# Reshaping a minibinder against a ricin-type lectin domain

A tryptophan sits on one strand of this site, flanked by loops bearing both hydrophobic and acidic side chains. It belongs to the target, a ricin-type beta-trefoil lectin domain from Campylobacterales. All structures and binding effects here are computed, not measured.

Target: MRLFLLLFIAVFAFAKEPHHIKLVDNLDRKSDGYCLDVLGSGRYIRYDMPLQGHNCKPGLYADEAFVFENEQIYSPVTNMCVTIAGVNNSVLDYTPLVLQPCSLDSAFVNAKFMQAFEFTKNQKIKHKYSDMCLEMGESSDSTFSKEHTWRTLYMKNCDKVDTARSTWKFDS

Starting binder, 76 residues: MREIFIIYLEIPEEDVNEIAEKIYKFASENKIPIHIKGEKRGNRYRVKIKLAASKEAGDKLLKFIRQIPEVTIVSR

That tryptophan is the target's W150. Each design makes one swap in the template, the best binder so far, and is compared with it.

## L51F

L51F likely makes the binder neither tighter nor looser. On the binder's third strand, leucine only grazes target M49 and P50, and phenylalanine grazes M49 alone. The swap is dropped.

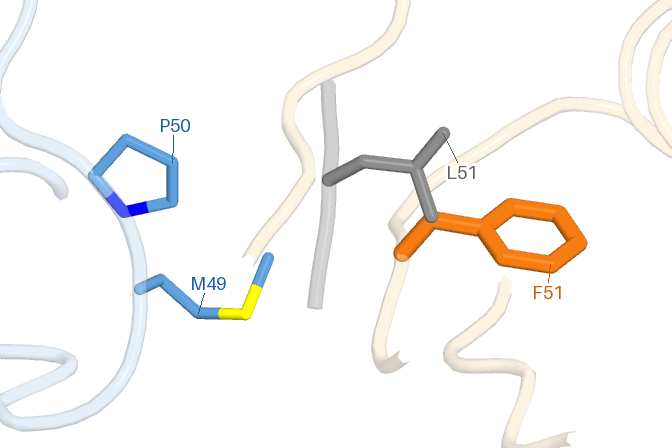
L51F beside target M49 and P50, with the old side chain gray, the new one orange and target residues blue. Throughout, dashed lines are the polar contacts of just the one model drawn; only those that persist from model to model count as bonds in the text.

## K31E

Carrying K31E, the binder is predicted to bind far worse. Both side chains at this loop position rest against target Y94, so the charge reversal is the likelier cause. A new salt bridge from binder R2 to target D141 does not compensate.

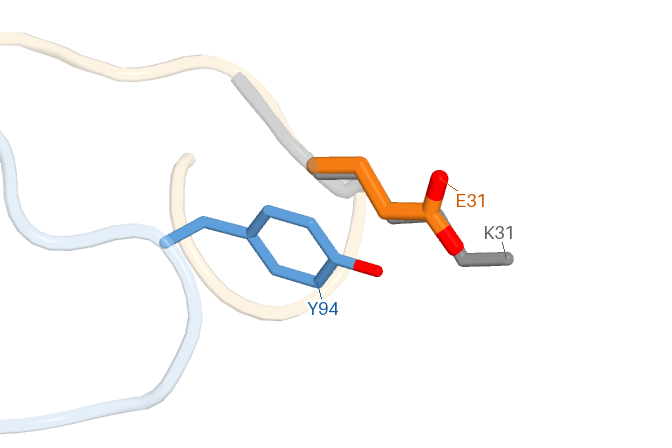
K31E beside target Y94.

## P33Y

With P33Y, predicted binding comes out much weaker. The loop proline lies against target P96. Tyrosine instead reaches target L39, Q52 and W150 and hydrogen-bonds to Q52, but the binder shifts, and the added contacts evidently do not make a better fit.

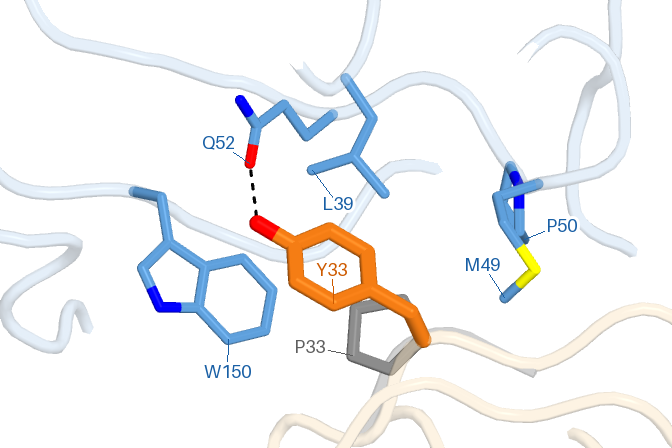
P33Y with target L39, Q52 and W150, the old binder laid onto the new pose.

## P33F

Predicted affinity after P33F is about unchanged. Phenylalanine also leaves target P96, meeting L39, P50, Q52 and W150. Since it differs from tyrosine only by a hydroxyl, that polar group may be what suits this largely hydrophobic spot poorly. Proline stays.

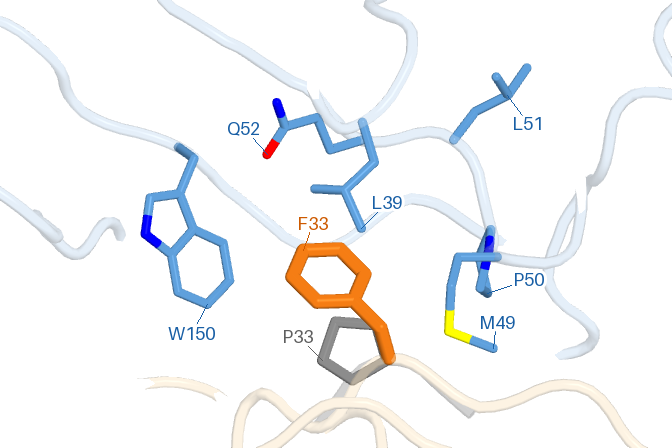
P33F with target L39, P50, Q52 and W150, the old binder laid onto the new pose.

## S28D

S28D likely makes a looser binder. Serine, on the first helix, touches target L92 and hydrogen-bonds to the backbone of D93. Aspartate trades these for target Y94, Y154 and a hydrogen bond to T152. A small neutral side chain probably fits better beside the acidic D93.

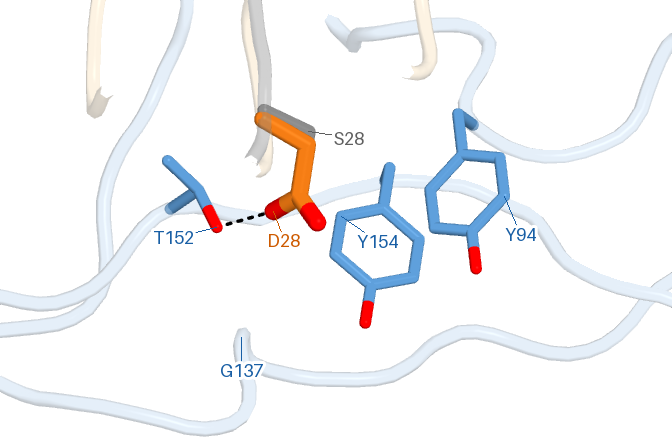
S28D with target Y94, T152 and Y154, the old binder laid onto the new pose.

## Y24Q

Carrying Y24Q, the binder is expected to bind better. The helix tyrosine lies against target G86, V87, L92 and T95, hydrogen-bonding to T95 and the backbones of S90 and L92. Glutamine keeps only V87, so the contacts do not explain the gain; perhaps a slimmer, flexible side chain settles more easily against this loop. Y24Q enters the template.

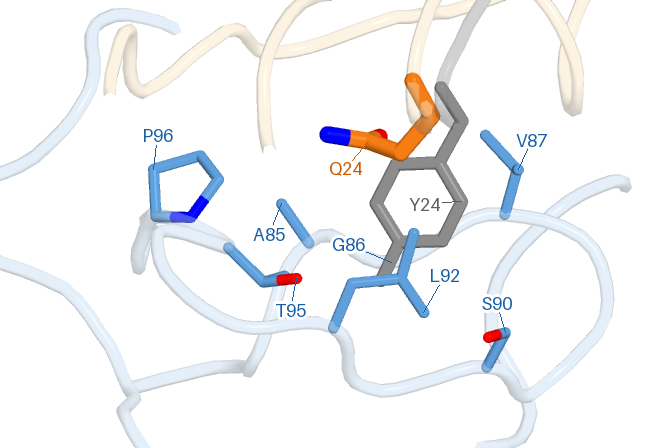
Y24Q with target G86, V87, S90, L92 and T95.

## I4P

With I4P, modelled binding comes out far weaker. Isoleucine on the first strand covers target L39 and M49, while proline reaches only M49. Proline also lacks the backbone NH used in strand pairing, and distortion could explain why binder M1 loses its backbone hydrogen bond to target D141.

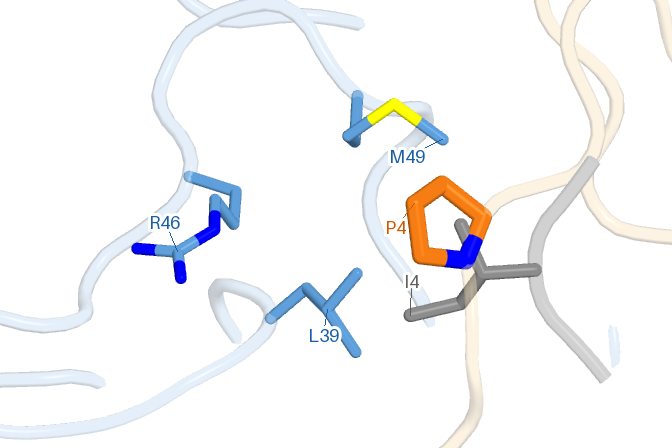
I4P with target L39, R46 and M49.

## I32R

Computed affinity after I32R is essentially unchanged. The loop isoleucine brushes target Y94, and arginine adds only glancing contact with W150 and T152. Binder K31 gains a salt bridge to target E138, while binder S28 loses target L92. The template keeps isoleucine.

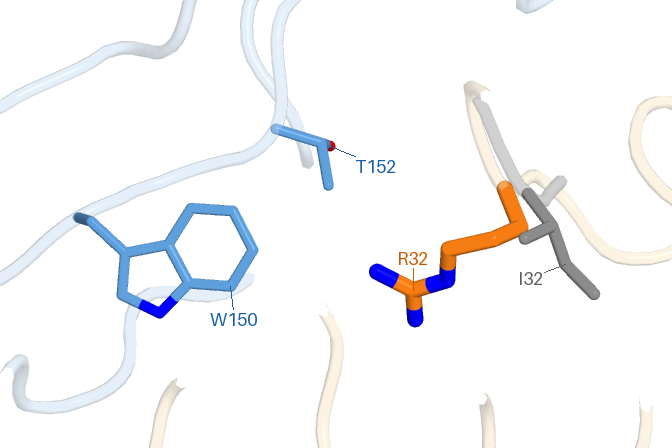
I32R near target W150 and T152.

## K50I

K50I likely leaves the binder about as tight as the template. On the third strand, both side chains lie against target D48 and M49. Binder K48 picks up a salt bridge to target D48, possibly making up for the removed charge. The swap is not kept.

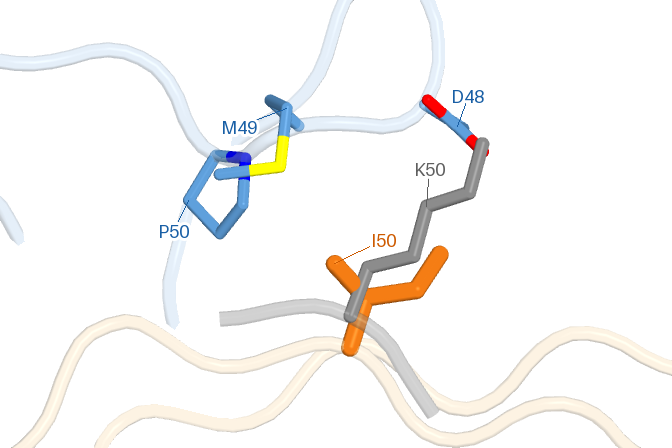
K50I with target D48, M49 and P50.

## L51F with Q24 in place

Carrying L51F, the binder is again predicted to bind like its template. Either side chain merely skims target M49 and P50, leaving the ring little to work with. Leucine stays.

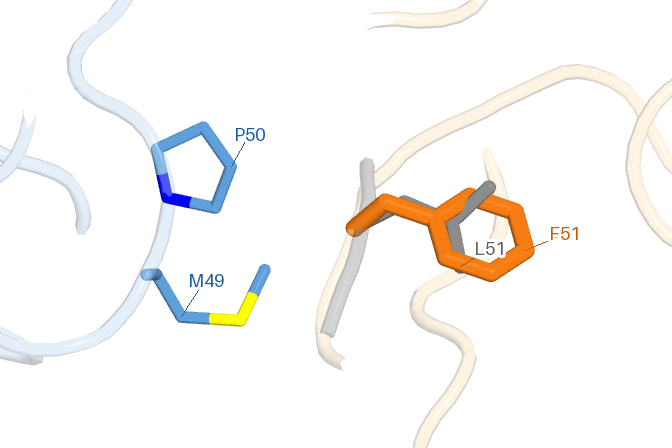
L51F near target M49 and P50.

## A53G

With A53G, predicted binding comes out about equal. This third-strand residue hardly reaches target W150 with or without its methyl group, so little is at stake. Alanine stays.

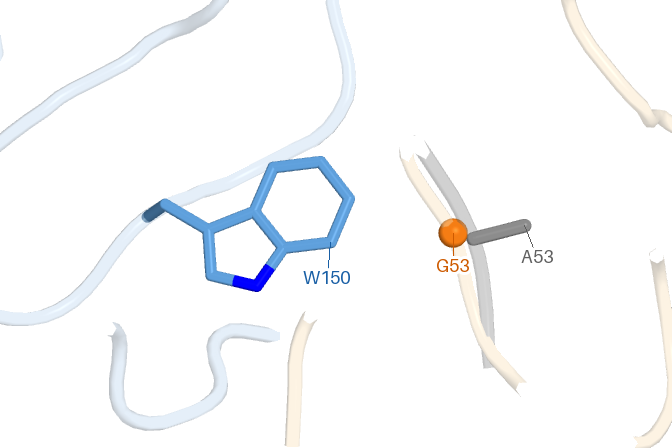
A53G near target W150.

## I6V

Expected affinity after I6V is about the same. Isoleucine on the first strand grazes target R46, and the shorter valine has no consistent partner, suggesting that this contact matters little. The template is unchanged.

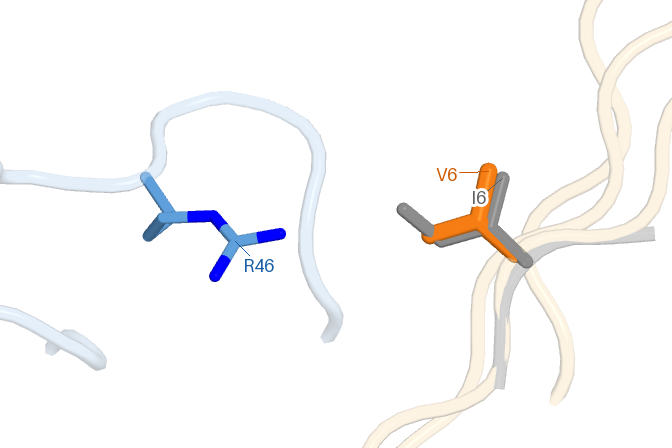
I6V near target R46.

## I34Q

I34Q likely neither tightens nor loosens binding. The loop isoleucine brushes target A85 and P96, and glutamine brushes P50 and P96. Such light contact seems to tolerate either polarity, and the swap is set aside.

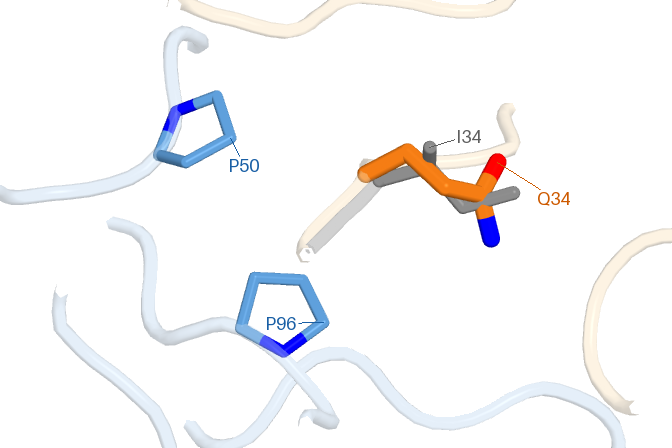
I34Q near target P50 and P96.

## K31V

Carrying K31V, the binder is predicted to bind much worse. Valine still meets target Y94, but it is short and uncharged. Since it adds no negative charge, the loss points to something lysine supplies, perhaps attraction to nearby target E138.

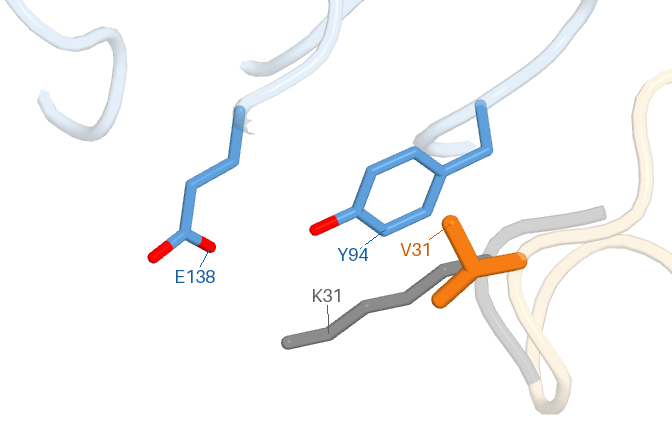
K31V with target Y94 and E138.

## K31W

With K31W, computed binding comes out far weaker. Tryptophan also keeps target Y94, while binder M1, R2 and I4 lose contacts. Acidic, small and aromatic replacements all preserve the Y94 contact and fare badly, suggesting that lysine's positive charge and flexible reach matter.

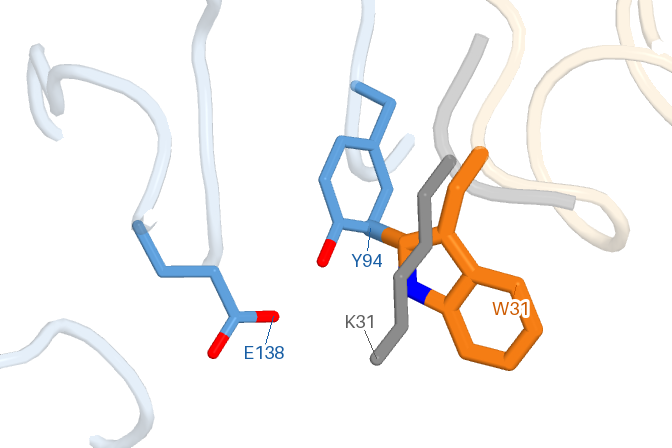
K31W with target Y94 and E138.

## K50F

Predicted affinity after K50F is improved. Phenylalanine meets the same target D48 and M49 as lysine. Isoleucine brought no gain here, so the benefit may come from a broad ring against methionine rather than hydrophobicity alone. Elsewhere, binder R2 forms a salt bridge with target D141, and binder V16 reaches target F108. K50F joins the template.

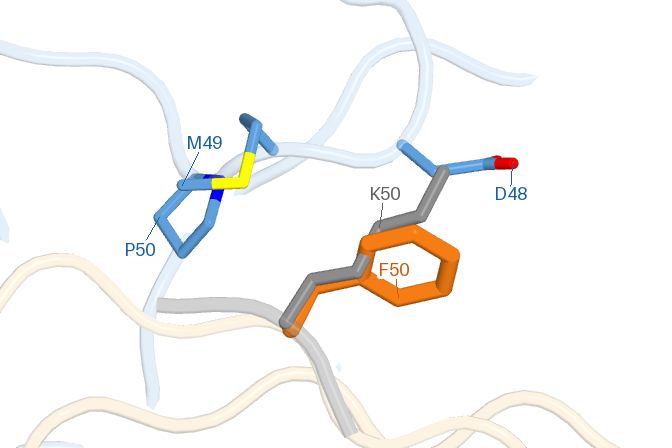
K50F with target D48, M49 and P50.

## A52M

A52M likely makes the binder no tighter and no looser. Alanine on the third strand already touches target W150, and methionine extends to L39 and M49 as well. The contacts do not explain why this extra coverage brings nothing. Alanine stays.

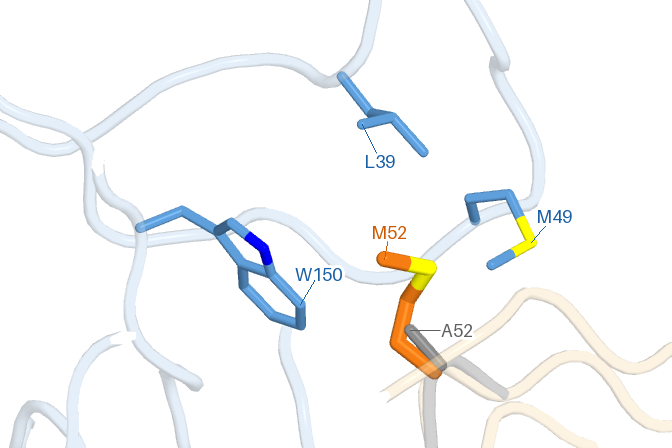
A52M with target L39, M49 and W150.

## The resulting binder

The best design carries Y24Q and K50F. It is predicted to bind far better than the start, with a confidently modelled interface.

Final binder: MREIFIIYLEIPEEDVNEIAEKIQKFASENKIPIHIKGEKRGNRYRVKIFLAASKEAGDKLLKFIRQIPEVTIVSR

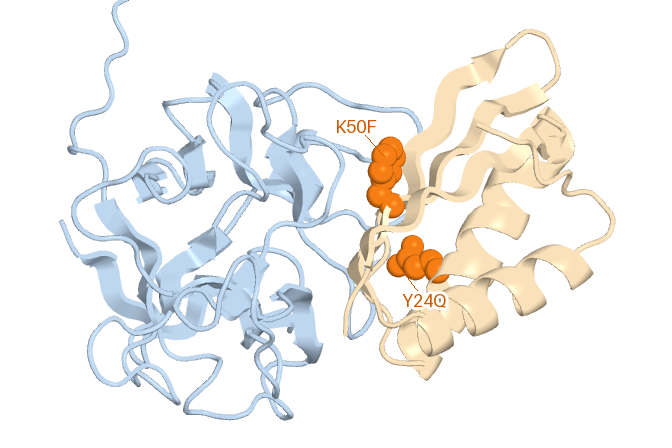
The final complex, with the target pale blue, the binder pale orange and the Y24Q and K50F side chains as orange spheres.

## What this target wants

Along the binder's first helix, the predictions favor glutamine over tyrosine at 24. In the final model, Q24 lies against target G86, V87 and L92 and hydrogen-bonds to the backbones of V87 and S90. They also favor the small, neutral S28 at the backbone of target D93, and lysine at 31, beside target Y94 and E138.

On the binder's strands, they favor an aromatic ring at 50, against target D48 and M49, and the hydrophobic I4 beside target M49. Binder R2, H35 and K37 complement the target's acidic D141 and D48, while binder V16, A20 and I36 cover target F108, though none of these was varied.

The swaps tried at binder positions 6, 32, 34 and 51 to 53 make little predicted difference. The predictions argue against replacing K31, and against proline at 4, aspartate at 28 and tyrosine at 33, where proline or phenylalanine serves better.